The target is a putative copper-binding protein from Streptomyces, whose sequence may be one domain of the whole: MIEGFRFVPQSVTVSVGDSVRWINNDNADHTTTSDGPSWDSGVLTPGRSFTRVFATRGTFTYHCAIHPSMTGTITVQ
The starting binder is an antibody Fv, with VH and VL each numbered sequentially from its first residue: VH: QVQLQQPGAELVKPGASVRLSCKASGYTFTDYLIYWVRQRPGQGLQSIGGINTDDDEKNFNERFKTKATLTVDKSSSIAYLQLNSLTSEDSAVYYCTRMGSIEAGSYRIYWGQGTLVTVSA VL: DIQMTQTTSSLSASLGDRVTISCRASQDISNSLNWYQQKPDGTVKLLIYYASRLYSGVSSRFSGSGSGTDYSLTIKNLEQEDIATYFCQQKSNVPLTFGGGTKLEIK

The predicted pose of the binder on its target:
Amino acid sequence: MIEGFRFVPQSVTVSVGDSVRWINNDNADHTTTSDGPSWDSGVLTPGRSFTRVFATRGTFTYHCAIHPSMTGTITVQ
Amino acid sequence: QVQLQQPGAELVKPGASVRLSCKASGYTFTDYLIYWVRQRPGQGLQSIGGINTDDDEKNFNERFKTKATLTVDKSSSIAYLQLNSLTSEDSAVYYCTRMGSIEAGSYRIYWGQGTLVTVSA
Amino acid sequence: DIQMTQTTSSLSASLGDRVTISCRASQDISNSLNWYQQKPDGTVKLLIYYASRLYSGVSSRFSGSGSGTDYSLTIKNLEQEDIATYFCQQKSNVPLTFGGGTKLEIK
Repeated sequence: MIEGFRFVPQSVTVSVGDSVRWINNDNADHTTTSDGPSWDSGVLTPGRSFTRVFATRGTFTYHCAIHPSMTGTITVQ
Repeated sequence: QVQLQQPGAELVKPGASVRLSCKASGYTFTDYLIYWVRQRPGQGLQSIGGINTDDDEKNFNERFKTKATLTVDKSSSIAYLQLNSLTSEDSAVYYCTRMGSIEAGSYRIYWGQGTLVTVSA
Repeated sequence: DIQMTQTTSSLSASLGDRVTISCRASQDISNSLNWYQQKPDGTVKLLIYYASRLYSGVSSRFSGSGSGTDYSLTIKNLEQEDIATYFCQQKSNVPLTFGGGTKLEIK
């Protein structure tokens, strides 16, 4: 969930093979962009979503490319 | 309404191959991993392997690396399990399952109804 | 590969009982464990994910606990509809593997 210029929840734990879906519930544009090379949703206008499979164990930090202080973490264990 | 549709049964001869289908509907096919599981009569669930439907990355239980092949048809939203060199030991129900996702605190996993494969001379 | 062991293959209990089904992993799986119910007709349903989280629409009579290598599924106030085989599955590393199952019968 993207809401109030934040990723909610900011930290998410999933199991190997699960997907994560981000939905933009703000009236502003946002992205979900990996701090590494892994993914970039591109611009998500209000109401749009992005979904990604997490098939490998690890800790993956990410941010909004438009609002760089918006950060989040996906832990796959 | 998410569905994973599998044929009910397949009858095959020893030594032959079979390709089992899993038709996905009600969601974006490339957003979720498809995993395959078999269950021999009176026995527990055995993991075969899974396929990332977006990039075709696969993983296999070691026991099935040469027995099984996993593919997808993205345009038709169908996952396939091909089983080679069938023996009576391969007679089982074969399930496909869609792995879960986290969205807005929700988590969902779906299973197909299974395909009964009978290997008989 | 991570081996999952359910040492009890069959369990018999009475209506209204509380039963506990155990599952042990061959290595630490960091709570990445699911519990499934398979009815006699072959239908499989998720009950618990990530060791202790109740799946949507599943009765609160079901609960999961454990950590590291040792995990449990608890069923309170046993009902007739709970006749099934219960499987654990680890999702910590590929291949994703299952326990052998515990068949629950009602006396």
The structures and the effects of mutations described here were all computed, read from how well a structure prediction model rated each interface, and none was measured.

The first step was a single mutation in the third CDR of VH, Y107D. Tyr107 packed against the target's Asp18 and hydrogen-bonded to it. The mutant ranked far worse than the starting design, which therefore stayed the working design. The model could not place the mutant's interface with confidence, so there are no new contacts to read. A likely reason is charge: the mutation set a second acidic side chain beside Asp18, where the two would repel.

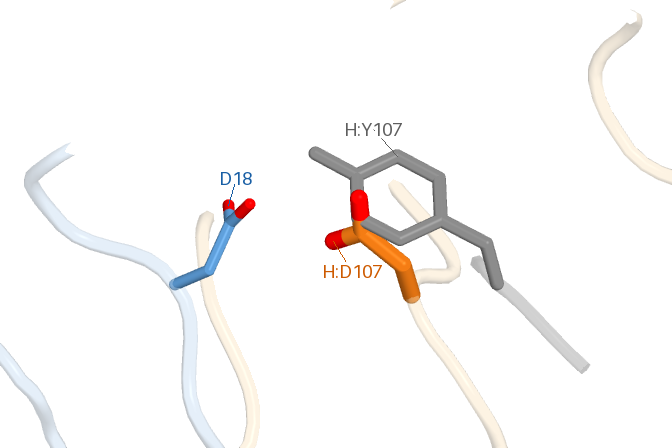
The VH mutation Y107D laid onto the earlier design's pose, with the old side chain in gray, the new one in orange and the target's Asp18 in blue. The close-ups each come from a single predicted structure, whose polar contacts are dashed; the description keeps to bonds found in a majority of the models.

The second step paired Y107E in VH with S30H in the first CDR of VL. Tyr107 made the same two contacts with Asp18, while VL Ser30 packed against the target's Gln77. The model gave the pair a large predicted loss, and the working design was unchanged. Again the predicted pose was too uncertain to show what either new residue did. Glutamate is acidic too, so repulsion from Asp18 may have contributed, but the step cannot say how much S30H mattered.

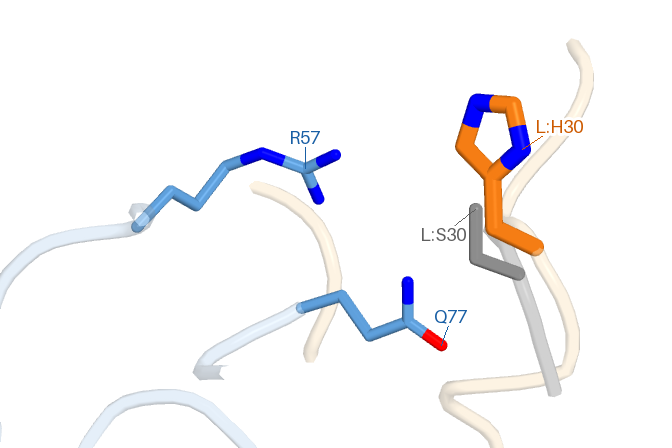
The VL mutation S30H laid onto the earlier design's pose, near the target's Arg57 and Gln77.

The third step moved to the third CDR of VL with K91Y. Lys91 was busy: it packed on the target's Ser15, formed a salt bridge with Asp18, and paired backbone to backbone with Val16. The mutant was far less likely to bind, by the model, and was dropped. Its interface was not confidently predicted. Tyrosine has no positive charge, so the salt bridge to Asp18 could not have survived, which probably explains part of the loss.

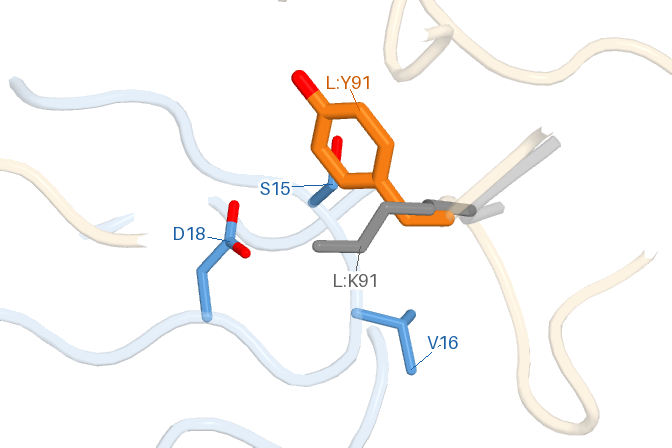
The VL mutation K91Y laid onto the earlier design's pose, with the target's Ser15, Val16 and Asp18.

The fourth step was Y32W, in the first CDR of VH. Tyr32 packed against the target's Ser19. Predicted affinity decreased sharply, and the working design stood. No trustworthy contacts could be assigned to Trp32. Tryptophan keeps the aromatic character but is larger and lacks tyrosine's hydroxyl, so the space beside Ser19 may simply not suit the bulkier ring.

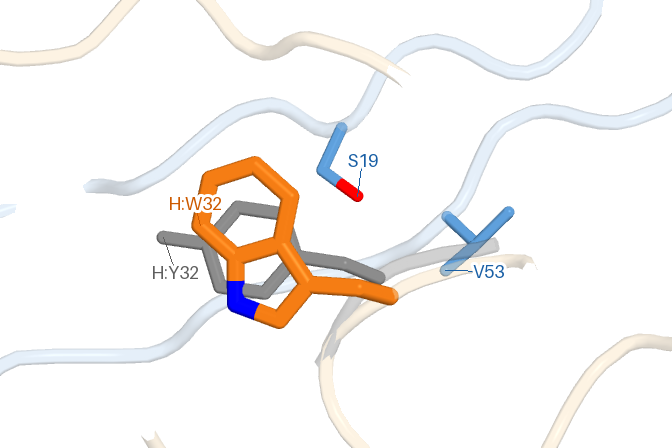
The VH mutation Y32W near the target's Ser19 and Val53.

The fifth step returned to VL Lys91 with a gentler mutation, K91R. The old residue's contacts were those already described, with Ser15, Val16 and Asp18. Even so, the arginine version was expected to be a far weaker binder, and it was not kept. The model settled on no reliable pose for it. Arginine carries the same positive charge, so charge alone does not seem to be enough here; its larger, differently shaped head group may fit less well.

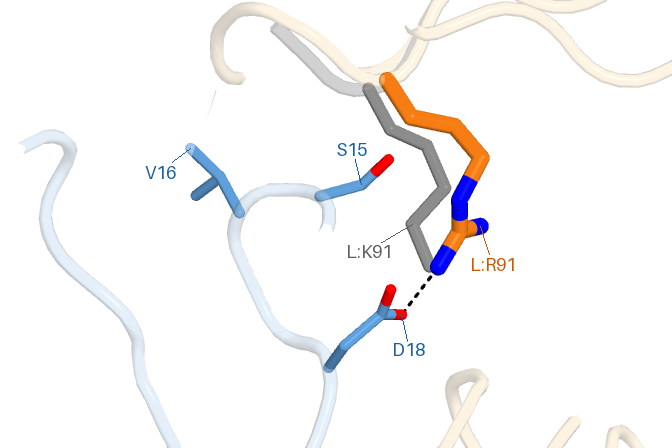
The VL mutation K91R beside the target's Ser15, Val16 and Asp18.

The sixth step combined two VH mutations, Y32W and Y107A. The first replaced the ring packed on Ser19, and the second removed the side chain that packed on and hydrogen-bonded to Asp18. The pair ranked far worse than the working design, which was retained. Neither new residue could be placed confidently. Y32W had already brought a large predicted loss alone, so this result says little about Y107A, although alanine has no polar group with which to replace tyrosine's hydrogen bond.

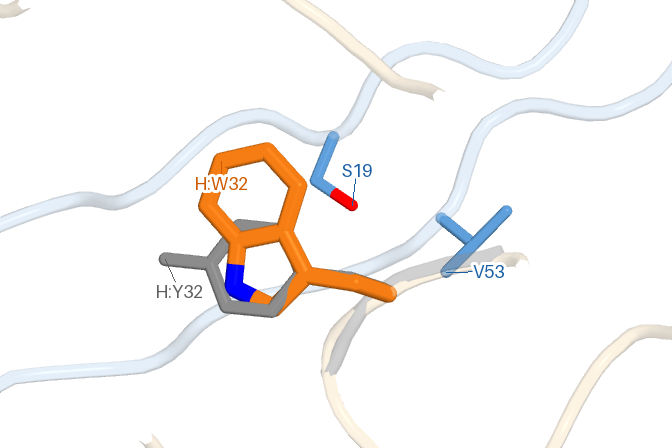
The VH mutation Y32W laid onto the earlier design's pose, with the target's Ser19 and Val53.

The seventh step joined N52D in the second CDR of VH to S92H in the third CDR of VL. Asn52 packed on the target's Val53. Ser92 hydrogen-bonded to Arg57 through both its backbone and its side chain, and its side chain also reached the backbone of Gln77. This pair was predicted to be a stronger binder, and it became the working design. His92 kept the backbone hydrogen bond to Arg57 and the bond to Gln77's backbone, and now packed against Arg57 as well. Asp52 made only marginal contact with Val53. Elsewhere, VH Tyr32 gained packing on Thr51 and VL Asn93 a hydrogen bond to Arg57, while VH Ile102 lost its packing on Val14. Histidine's larger ring offers more surface to Arg57, a plausible source of the gain, but the two mutations were not separated.

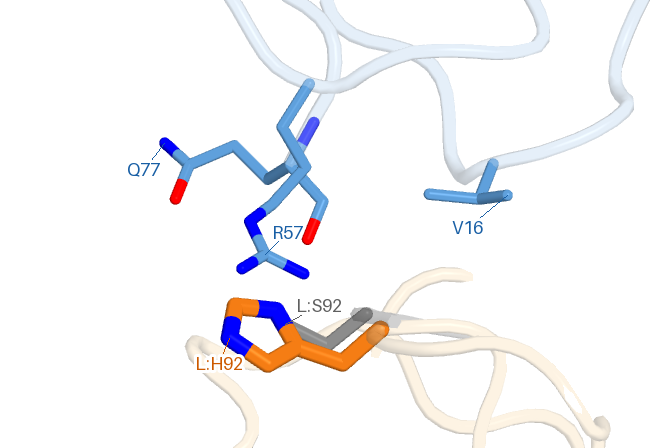
The VL mutation S92H with the target's Val16, Arg57 and Gln77.

The eighth step, built on that new working design, tried Y32H in VH with Y50D in the second CDR of VL. Tyr32 now packed on both Ser19 and Thr51, and VL Tyr50 packed on Thr13. The double mutant ranked worse, and was set aside. The prediction was too unsure to give contacts for either replacement. Both mutations traded a tyrosine for a smaller side chain, so lost packing is a reasonable guess, though the share of each is unknown.

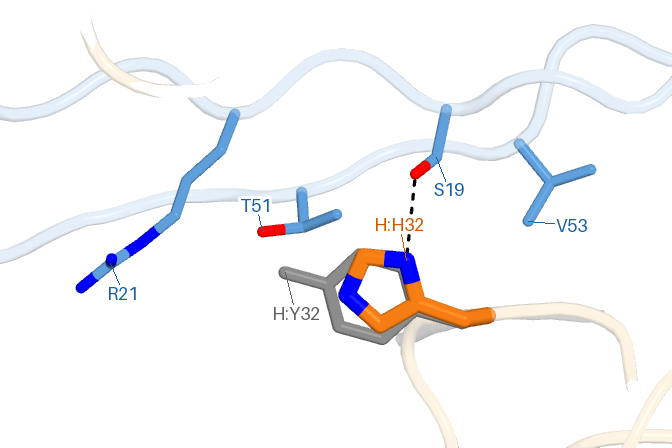
The VH mutation Y32H near the target's Ser19, Arg21, Thr51 and Val53.

The ninth step changed two neighbors in VL, K91R and H92S. Lys91 still held its salt bridge to Asp18, and His92 its contacts with Arg57 and Gln77. The outcome was a large predicted loss, so the working design did not change. No dependable pose came out. K91R had been just as damaging in the starting design, and this step does not reveal what H92S added.

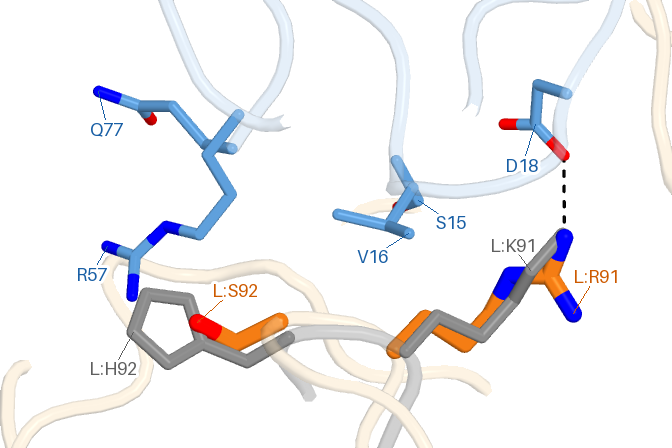
The VL mutations K91R and H92S with the target's Ser15, Val16, Asp18, Arg57 and Gln77.

The tenth step tested H92S again, this time with S101G in the third CDR of VH. Ser101 packed on the target's Ser19; His92 had the contacts just named. The model rated the pair less likely to bind, and the working design remained. Here the contacts could be read. Gly101 hardly met Ser19, and Ser92 kept only the hydrogen bond to Gln77's backbone. Three other contacts vanished: VH Tyr32 with Thr51, VH Met99 with Gly17, and VL Asn93 with Arg57. VL Leu96 gained packing on Val16. Both new side chains are smaller and offer less to pack with, which fits the loss without dividing it between them.

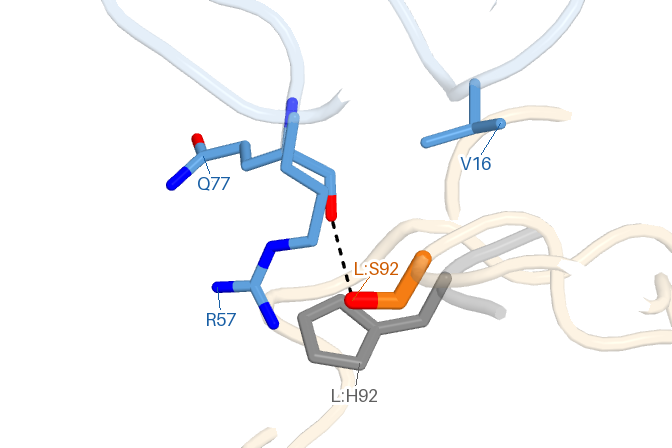
The VL mutation H92S near the target's Val16, Arg57 and Gln77.

The eleventh step was G100Y in the third CDR of VH. Gly100 has no side chain, and it met the target through a backbone-to-backbone hydrogen bond with Ser19. Predicted affinity fell by a wide margin, and the mutation was not carried forward. The tyrosine's position could not be predicted with confidence. A large side chain probably had no room where the two backbones run so close.

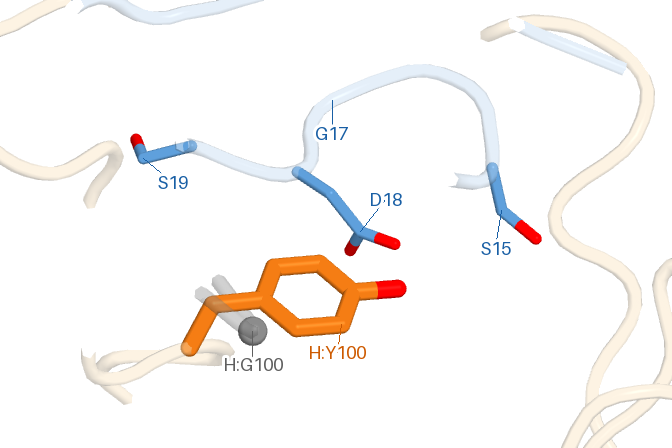
The VH mutation G100Y laid onto the earlier design's pose, around the target's Ser15, Gly17, Asp18 and Ser19.

The twelfth step made two mutations in the second CDR of VL, Y50T and R53N. Tyr50 packed on Thr13, and Arg53 only grazed that same residue. The model saw practically no difference, so the working design was kept. Thr50 had just a slight contact with Ser15, and Asn53 had no steady contact at all. This edge of the interface seems to contribute little, though two opposing effects could also have canceled.

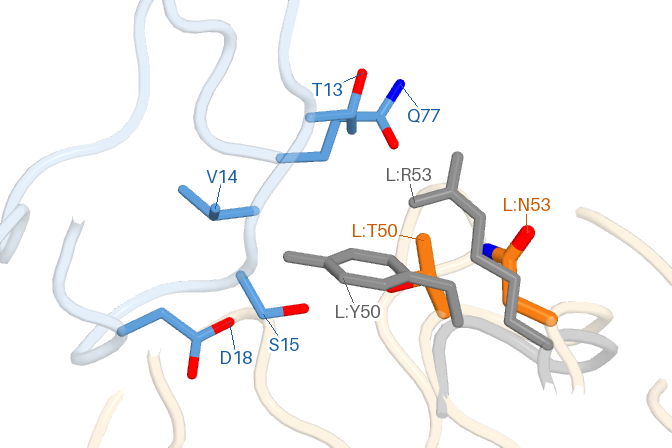
The VL mutations Y50T and R53N with the target's Thr13, Val14, Ser15, Asp18 and Gln77.

The thirteenth step returned to the third CDR of VH with S101N and A104I. Ser101 packed on Ser19, while Ala104 lightly touched Met1, Arg21 and Ile23. The double mutant was expected to bind far more weakly, and it was discarded. Its pose was not predicted reliably. Both replacements are bulkier, so crowding is one possible cause, but the step cannot tell which mutation did the harm.

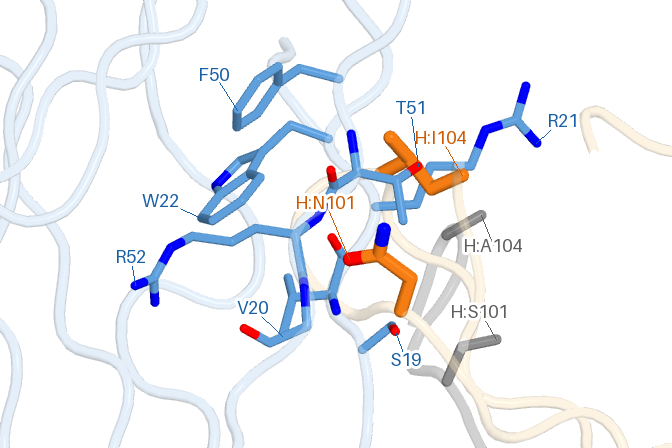
The VH mutations S101N and A104I laid onto the earlier design's pose, with target residues including Ser19, Arg21 and Val53.

The fourteenth step was D31G, in the first CDR of VH. Asp31 hydrogen-bonded to Ser19 through its backbone and packed its side chain on Thr51. The mutant ranked far better, and it replaced the working design. Gly31 kept the bond to Ser19 and added a backbone-to-backbone hydrogen bond with Val53. Nearby, Asp52 now packed on Val53, while Met99 lost its packing on Gly17. Without a side chain, this stretch of VH can probably settle closer to the target's backbone.

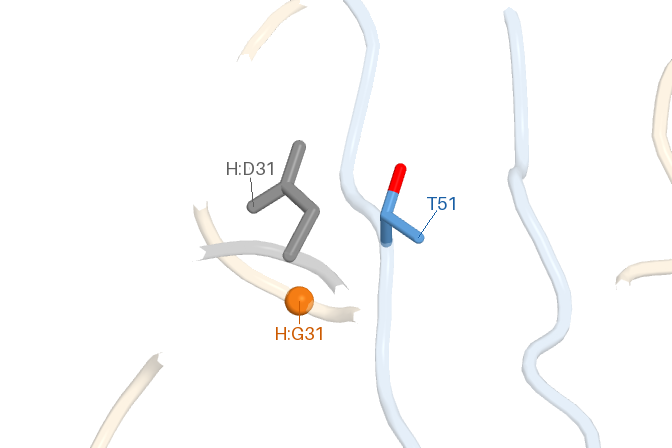
The VH mutation D31G beside the target's Thr51.

The fifteenth step probed the same position with G31S. Gly31 held the two backbone hydrogen bonds, to Ser19 and Val53. Serine brought a large predicted loss, and glycine stayed in the working design. Ser31 kept the bond to Ser19 and packed on Thr51, as Asp31 had, but the bond to Val53 was gone. Asp52 lost its packing on Val53, and Met99 regained Gly17. Serine is small and uncharged, so the trouble with aspartate was probably not charge alone; any side chain here may get in the way.

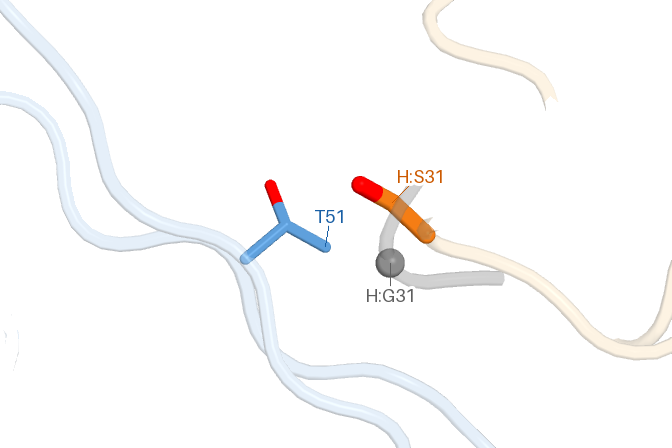
The VH mutation G31S beside the target's Thr51.

The sixteenth step combined K58T in the second CDR of VH with V94W in the third CDR of VL. Lys58 had no steady contact with the target, and Val94 only brushed Val16. The pair ranked better and became the working design. Thr58 still touched nothing steadily. Trp94 packed on Val16, Gly17 and Ala55, and its side chain hydrogen-bonded to the backbone of Ala55. The broad, mostly nonpolar ring suits these small, nonpolar neighbors, so it is the likelier source of the gain, though K58T was not tested alone.

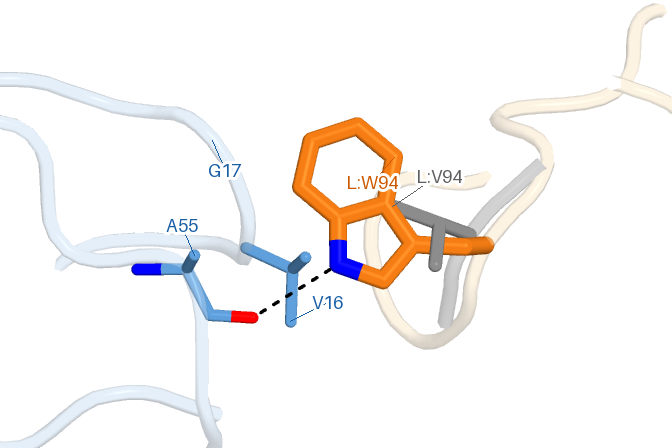
The VL mutation V94W with the target's Val16, Gly17 and Ala55.

That was the last step, and its product is the best design overall, with a large predicted gain over the start. It carries D31G, N52D and K58T in VH, and S92H and V94W in VL: VH: QVQLQQPGAELVKPGASVRLSCKASGYTFTGYLIYWVRQRPGQGLQSIGGIDTDDDETNFNERFKTKATLTVDKSSSIAYLQLNSLTSEDSAVYYCTRMGSIEAGSYRIYWGQGTLVTVSA VL: DIQMTQTTSSLSASLGDRVTISCRASQDISNSLNWYQQKPDGTVKLLIYYASRLYSGVSSRFSGSGSGTDYSLTIKNLEQEDIATYFCQQKHNWPLTFGGGTKLEIK

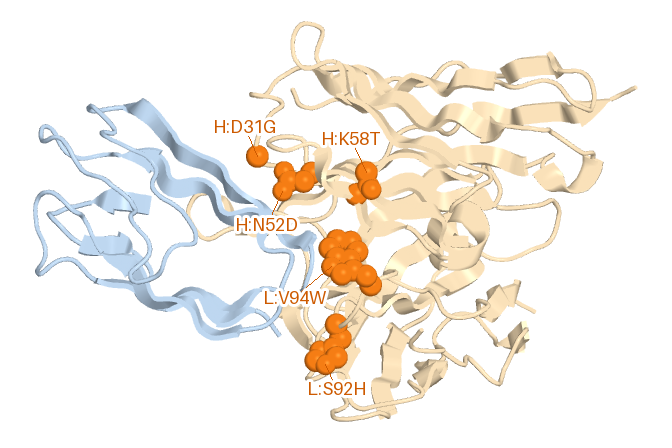
The whole final complex, with the target in pale blue, the binder in pale orange and the side chains that differ from the start as orange spheres.

Taken together, the predictions favor a binder that meets this target's exposed strand backbone closely and places a few well-matched side chains around it. In VH, position 31 wants glycine, since both aspartate and serine ranked far below it. Position 100 also favors glycine, with tyrosine predicted to be very costly. Both sit where backbone meets backbone, so bulk there is best avoided. Position 32 favors tyrosine: tryptophan alone was a large predicted loss, and histidine fared worse in a pair. Position 107 also favors tyrosine, which can pack on and hydrogen-bond to Asp18, and acidic residues should be kept away from that aspartate. Serine at 101 is the safer choice, although its replacements were only tried alongside other mutations.

In VL, position 91 calls for lysine specifically, because neither tyrosine nor even arginine could stand in for it beside Asp18. Position 92 appears to prefer histidine over serine next to Arg57, and position 94 a large aromatic residue over Val16, Gly17 and Ala55, but both lessons rest on paired mutations. Position 50 looks more tolerant: threonine, paired with a change at 53, made no real difference. Glu103 of VH, which forms a salt bridge with the target's Arg21, and Ser32 of VL, which hydrogen-bonds to Ser15 and Gln77, were never varied; their contacts suggest keeping them, but no step tested it.